Scientist: The target is a ferritin-like domain-containing protein from a Halanaerobiaceae bacterium: MQRDILIKWLNWFYTLEMSQVELYLTQARHSNDDYLANVLLTLAATEIRHAESIKEIIIKLDSQVMLIDKLLSQIIGYIPGQVSPFIGKSNLYYYNYSLESIAVHDYKLFLKSLDFNSKIERDLAPLLLNNMIDEDLHRLWFKGQRESLS

The starting design is a 63-residue minibinder: MTEEEKIYKKIFSPKQFKRFIKNRKRVRKIKKKIKKIDSSSASVEKIQEKVEELVDDIGEDIN

The predicted pose of the binder on its target:
């Protein structure tokens, strides 16, 4: 794929991962359920590792300023996290499930668009797969938690 | 069984715990396959085939 398209994909995932960090940290901060709070902190730590691995690739491809869409991270992560104490656990689990589902979908699209004749893009595949399977596990956990509320 | 899994056994119903353990085993299996791709000296075509198989397998209901 073209270099500018590759960098746009990587910046999207960095923004998405950091949005998930903001969301889960903010939800954990407001939770009065210690078990849920600890799970959310664990997930945030995983998303930080994902974000840092993507950041390293962006830096290797472009030594200039890495672009983070901070407005999107507030809309997707921080603001929904701040309102989480007012919407109940079912809606919290559904929102998180939906965001994780978007993450899995977008990782699939990115992986399908890789040019495997490019060593740079071929070497991304294990990293993207590793991030995607973590997002799928998170997605299924939130789905299962919401189902258990009935 | 890990200490973490012992905690989950106390919290989850038997059905939820069985599903949770199944999902964790699947994730570990897939991560093992990913590590094999990362360390592989296989042809480009073989690497692409393995990646595409995993892409279809993970989040199978999300296509």
């Amino acid at each position: 794929m073209q270099r500018d398209i590759l960098i746009k994909w990587l910046n999207w995932f960095y923004t998405l991962e950091m949005s998930q960090v903001e969301l889960y940290l903010t939800q954990a901060r407001h939770s009065n359920d210690d078990y849920l709070a600890n799970v959310l902190l664990t997930l945030a730590a995983t998303e930080i590792r994902h974000a840092e691995s993507i950041k390293e690739i962006i830096i290797k491809l472009d030594s200039q300023v890495m672009l983070i869409d901070k407005l999107l991270s507030q809309i997707i992560g921080y603001i929904p996290g701040q309102v989480s104490p007012f919407i109940g656990k079912s809606n919290l689990y559904y929102y998180n499930y939906s965001l994780e589902s978007i993450a899995v979908h977008d990782y699939k699209l990115f992986l399908k668009s890789l040019d495997f004749n490019s060593k740079i893009e071929r070497d991304l595949a294990p990293l993207l797969l590793n991030n995607m399977i973590d997002e799928d596990l998170h997605r299924l956990w939130f789905k299962g938690q919401r189902e258990s509320l009935s | 069984m890990t200490e973490e899994e012992k905690i989950y056994k106390k919290i989850f119903s038997p059905k939820q715990f069985k599903r949770f353990i199944k999902n964790r085993k699947r994730v570990r299996k897939i991560k093992k396959k990913i590590k094999k791709i990362d360390s592989s000296s296989a042809s480009v075509e073989k690497i692409q085939e393995k990646v595409e198989e995993l892409v279809d397998d993970i989040g199978e209901d999300i296509n």

Where does it sit?

Colleague: Its helices 2 and 3 cover a hydrophobic stretch of the target that includes Phe116, Pro126, Leu129 and Ile133, while its tail reaches the target's Lys108 and Arg139. The structures and the effect of every substitution are inferred from computational predictions, not measured.

Scientist: Take K22R, in helix 2, where Lys22 has no stable contact with the target. Does it weaken or strengthen binding?

Colleague: Neither; predicted binding is steady. Arginine keeps the charge and also finds no partner. The binder's Ile11 loses its contact with target Tyr35 at no apparent cost, and the starting design remains the running best.

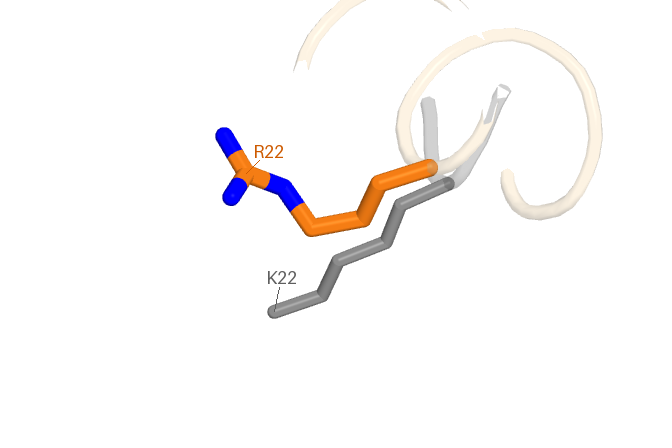
K22R, with no target residue near enough to draw; close-ups show old side chains in gray, new ones in orange and target residues in blue. Each close-up shows one of several predicted models, with close polar atoms joined by dashes; a bond that most other predictions lack is treated as absent in the text.

Scientist: Asp56, in binder helix 3, only grazes target Lys108 and Lys112. Can you tell me whether D56N loosens or tightens the grip?

Colleague: The modelled grip is essentially unchanged, so Asp56 stays. Asparagine grazes the same lysines, suggesting that the negative charge contributes little.

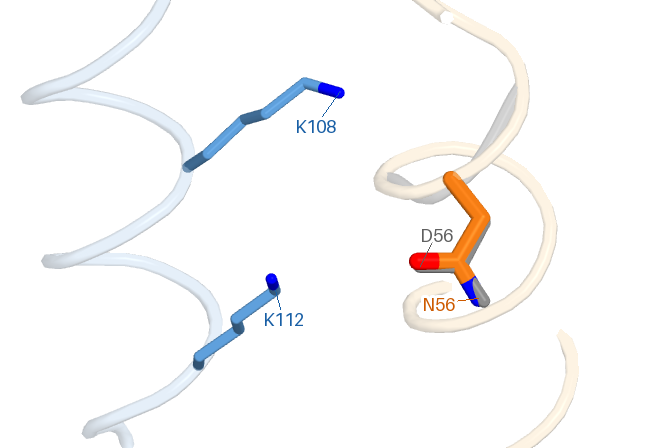
D56N beside target Lys108 and Lys112.

Scientist: Binder Val55, in helix 3, rests against target Lys108, Leu111 and Lys112, and Ile58, in the tail, against target Met132, Ile133 and Asp136. Both make backbone hydrogen bonds to that Lys108. Does V55E/I58Y reduce affinity?

Colleague: Yes, predicted affinity falls sharply, and the pair is dropped. The binder can't be placed reliably, so there are no new contacts to interpret. Burying a charge or crowding in a ring could each be costly.

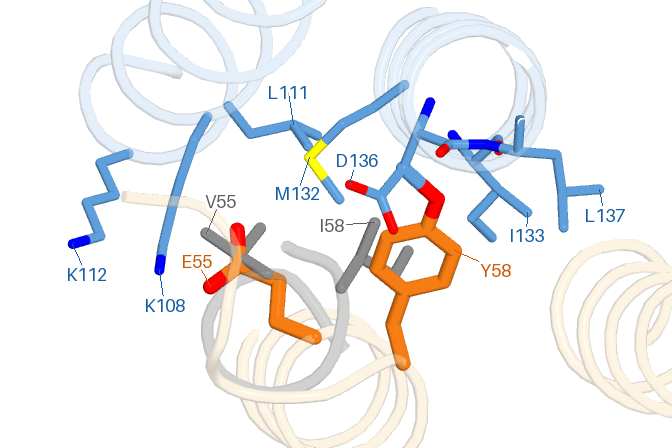
V55E/I58Y among target Lys108, Leu111, Lys112, Met132, Ile133 and Asp136.

Scientist: In binder helix 2, Arg19 forms a salt bridge with target Glu147, and Phe20 has no lasting contact. Which way does affinity move with R19F/F20M?

Colleague: Nowhere; computed affinity stays put. Phe19 brushes target Leu140, and Met20 meets target Trp141. The new packing may offset the lost bridge, or neither may matter much. The pair isn't carried forward.

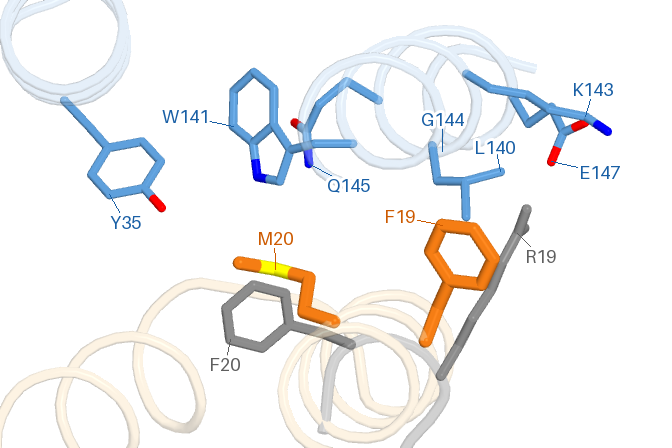
R19F/F20M with target Leu140, Trp141 and Glu147.

Scientist: The binder's terminal Asn63 has no regular partner. N63E: keep or toss?

Colleague: Either, as predicted binding is unaffected, so asparagine stays. Glutamate just reaches target His105, and binder Gly59 loses its backbone hydrogen bond to target Asp136. The chain end probably holds little.

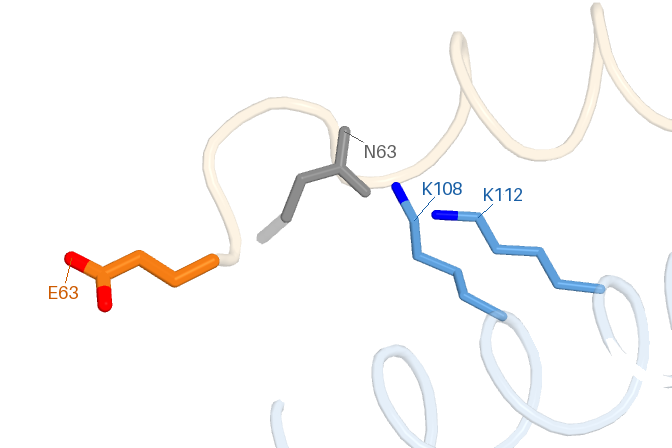
N63E with target Lys108 and Lys112.

Scientist: Back to binder Arg19 and its bridge to target Glu147. Should R19K go into affinity maturation?

Colleague: It's optional; binding seems unaffected in the prediction. Lysine loses the bridge and sits near the like charge of target Lys143, so that bridge looks dispensable. The starting design is still the running best.

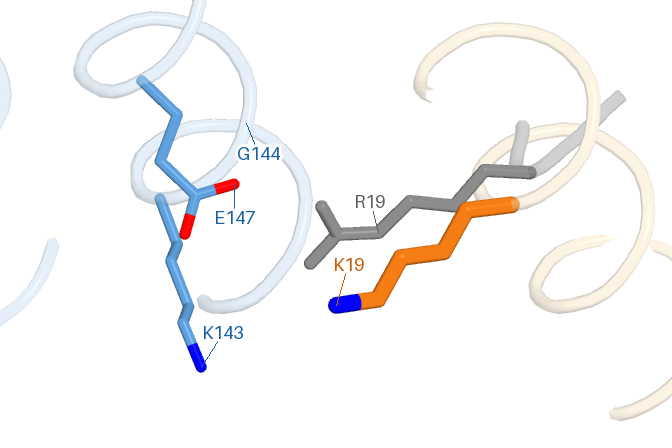
R19K near target Lys143, Gly144 and Glu147.

Scientist: D56Y/I58F replaces binder Asp56, at the fringe of target Lys108 and Lys112, and Ile58, which lies on target Met132, Ile133 and Asp136. Does it weaken or strengthen binding?

Colleague: It greatly weakens predicted binding and is discarded. Tyr56 skims target Lys112. Phe58 keeps the isoleucine's packing partners, but binder positions 55 and 58 lose their backbone hydrogen bonds to target Lys108, as does Gly59 to target Asp136. New contacts from binder Tyr8 and Phe12 to target Trp141 don't compensate. The ring at 58 may displace the backbone, though this step doesn't isolate it.

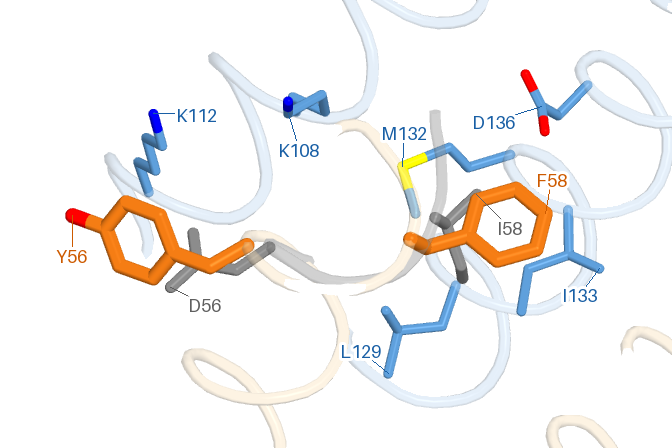
D56Y/I58F with target Lys108, Lys112, Met132, Ile133 and Asp136.

Scientist: In binder helix 3, Gln48 leans on target Phe116, and Val55 on target Lys108, Leu111 and Lys112. Would Q48M/V55M loosen or tighten the grip?

Colleague: It loosens the modelled grip severely, so neither is kept. The binder sits differently, with Met48 taking over the valine's partners and Met55 moving to target Asp136, Leu137 and Leu140. Perhaps the original arrangement can't accommodate one or both methionines, hydrophobic though they are.

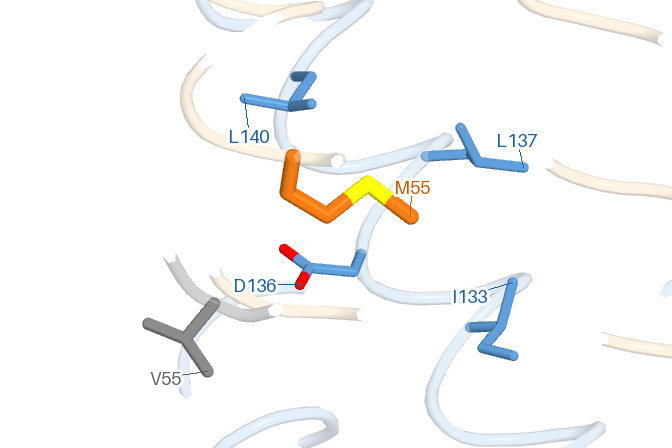
V55M near target Ile133, Asp136, Leu137 and Leu140, with the old binder overlaid on the new pose.

Scientist: Does Q48V alone, replacing that glutamine against target Phe116, reduce affinity?

Colleague: Yes, expected affinity drops a long way, and Gln48 stays. The binder shifts, putting Val48 against target Met132, while its Val27 and Ile30 leave target Ile133. Valine is shorter, branches near the backbone and favors helices less, so it may be unable to hold glutamine's place.

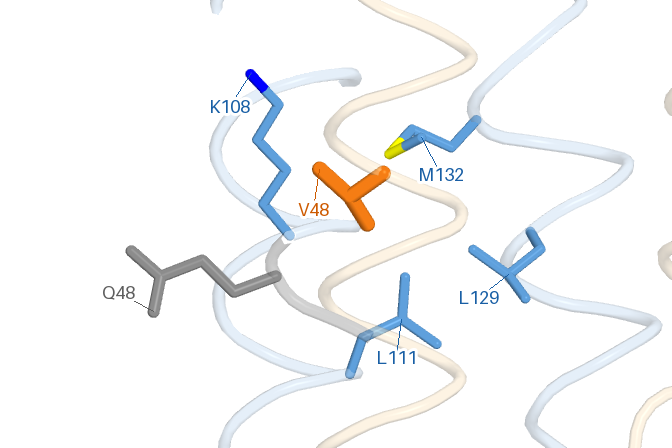
Q48V near target Lys108, Leu111, Leu129 and Met132, with the old binder overlaid on the new pose.

Scientist: Binder Asp38, in the loop after helix 2, touches target Pro126, while Glu52 in helix 3 has no stable contact. D38E/E52L: keep or toss?

Colleague: Keep; predicted binding improves, making this the running best. Glu38 still touches the proline, and Leu52 now lies against target Lys112. Lysine's long hydrocarbon stem is a plausible surface for leucine, but the credit can't be divided between the substitutions.

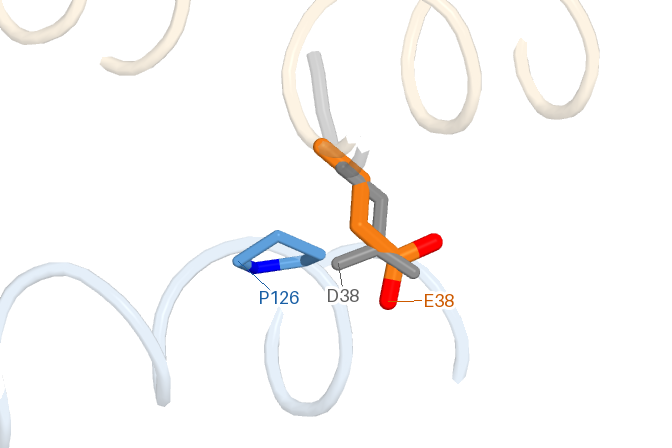
D38E beside target Pro126.

Scientist: On that background, should R26K/V51S go into maturation? Binder Arg26, in helix 2, forms a salt bridge with target Asp136, and Val51, in helix 3, nestles against target Phe116, Ala125 and Leu129.

Colleague: Optional; computed binding is about level, and the pair is left out. Lys26 has no steady partner, and Ser51 retains only target Phe116. Binder Val55 gains target Met132, and binder Ile62 gains a backbone hydrogen bond to target Lys108, which may make up for the losses.

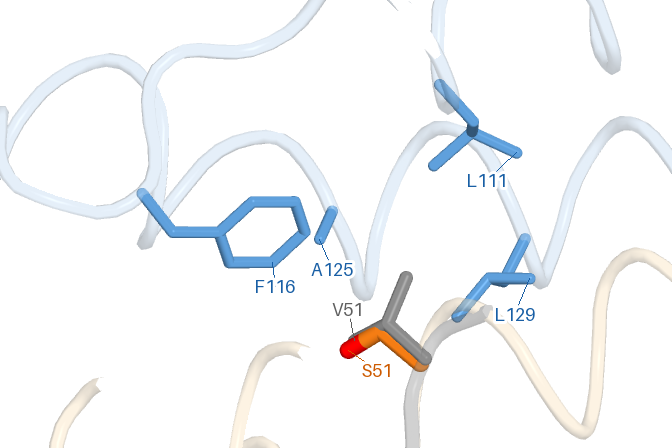
V51S with target Leu111, Phe116, Ala125 and Leu129.

Scientist: In the running best, Asn63 lightly touches target His105. Does N63L weaken or strengthen binding?

Colleague: Neither; it's predicted to hold steady, so Asn63 remains. Leucine makes the same glancing contact, probably burying too little surface to help.

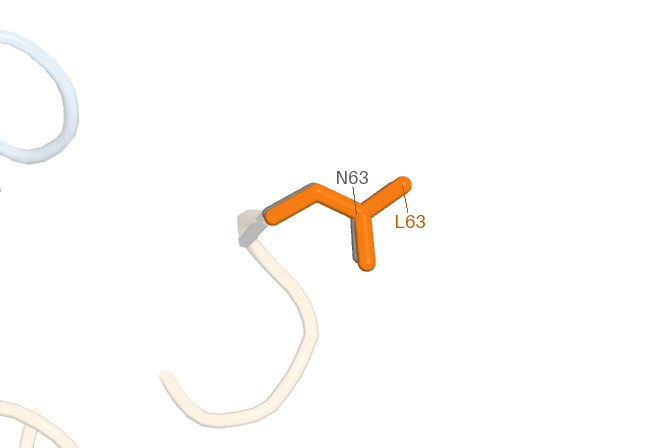
N63L, with no target residue close enough to show.

Scientist: Ile62, in the binder's tail, sits against target Ser101, Val104, His105 and Arg139. What does I62V do to the grip?

Colleague: The predicted grip is much the same, and isoleucine stays. The smaller valine gives up only target Ser101, which suggests that contact is minor.

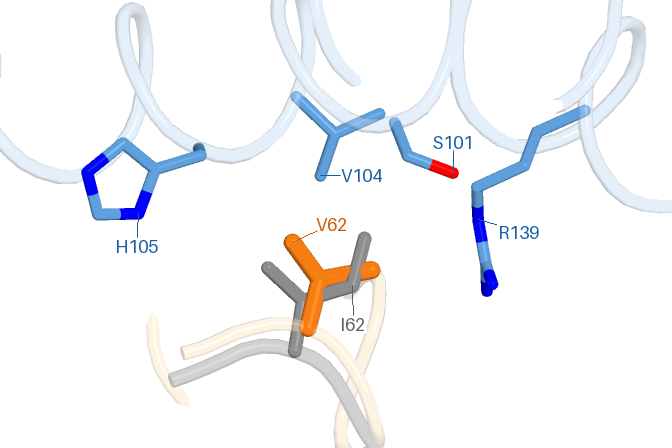
I62V with target Ser101, Val104, His105 and Arg139.

Scientist: Does N63D, where the binder's asparagine skims target His105, reduce affinity?

Colleague: No, it leaves modelled affinity as is, and isn't adopted. Aspartate skims the histidine too. With acidic, neutral polar and hydrophobic residues faring alike, this position appears peripheral.

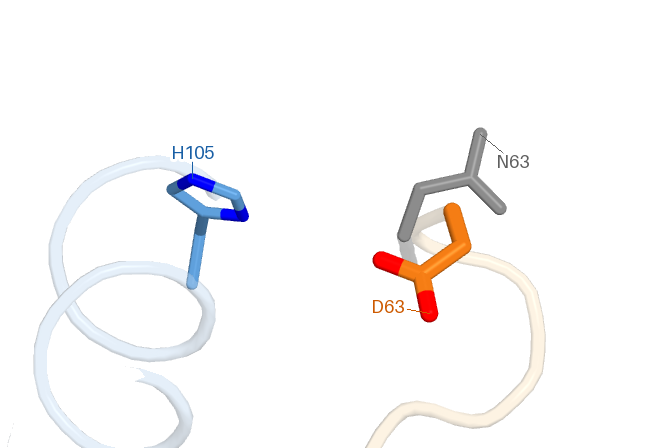
N63D beside target His105.

Scientist: Which way does affinity move with D56E/I62L? Binder Asp56 hardly reaches target Lys108 and Lys112, and Ile62 lies on target Ser101, Val104, His105 and Arg139.

Colleague: It stays put in the prediction, as does the running best. The longer Glu56 forms a salt bridge with target Lys112, while Leu62 loses target His105. Target Lys108 gains a hydrogen bond from binder Asn63 and loses one from Gly59. These changes may cancel, and exposed salt bridges often add little because water competes for the charges.

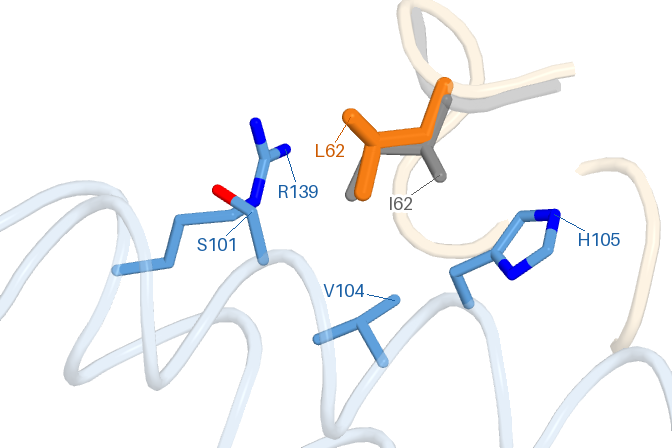
I62L with target Ser101, Val104, His105 and Arg139.

Scientist: Asn23, in binder helix 2, makes only faint contact with target Leu137 and Leu140. Where does N23Y take affinity?

Colleague: Upward, by prediction, so it joins the running best. Tyr23 settles against target Ile133, and the binder shifts. Its Glu4 gains a hydrogen bond to target Thr46 and a salt bridge to target Arg49, although it also nears the like charge of target Asp134. Binder Ile11, Gln16 and Arg19 lose target Tyr35, Ser148 and Glu147, respectively. The ring probably covers hydrophobic surface better than asparagine, though the gain may also come from the wider rearrangement.

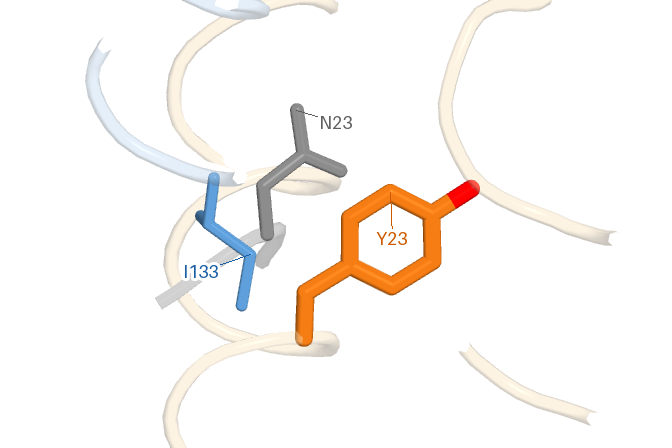
N23Y against target Ile133, with the old binder overlaid on the new pose.

Scientist: Which design is best overall?

Colleague: The one carrying N23Y/D38E/E52L, which has a confidently modelled interface and is predicted to bind better than the start: MTEEEKIYKKIFSPKQFKRFIKYRKRVRKIKKKIKKIESSSASVEKIQEKVLELVDDIGEDIN

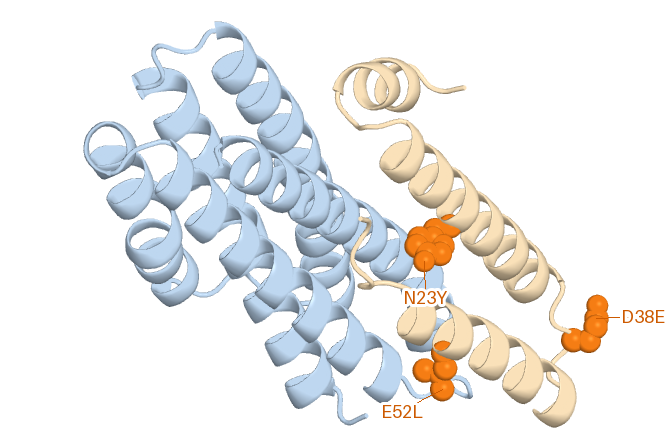
The final complex, with the target pale blue, the binder pale orange and the N23Y/D38E/E52L side chains as orange spheres.

Scientist: So what does this target want from a binder?

Colleague: The predictions favor closely fitted, largely hydrophobic packing. Binder Val44, Ile47, Gln48 and Val51 gather around target Phe116, while binder Phe20, Tyr23 and Ile58 cover target Ile133. Binder Val55 and Ile58 combine branched aliphatic side chains with backbone hydrogen bonds to target Lys108. Tyrosine is favored at 23, as is leucine at 52 together with glutamate at 38. In the final pose, binder Tyr8, Ile11 and Phe12 add packing around target Thr42, Leu137 and Trp141.

Scientist: And what should it avoid?

Colleague: The predictions argue most directly against valine at binder position 48. They also disfavor glutamate or methionine at 55 and aromatic rings at 58, though that evidence comes only from paired substitutions. Changes at 19, 22, 62 and 63, and conservative ones at 56, are tolerated but bring no predicted gain.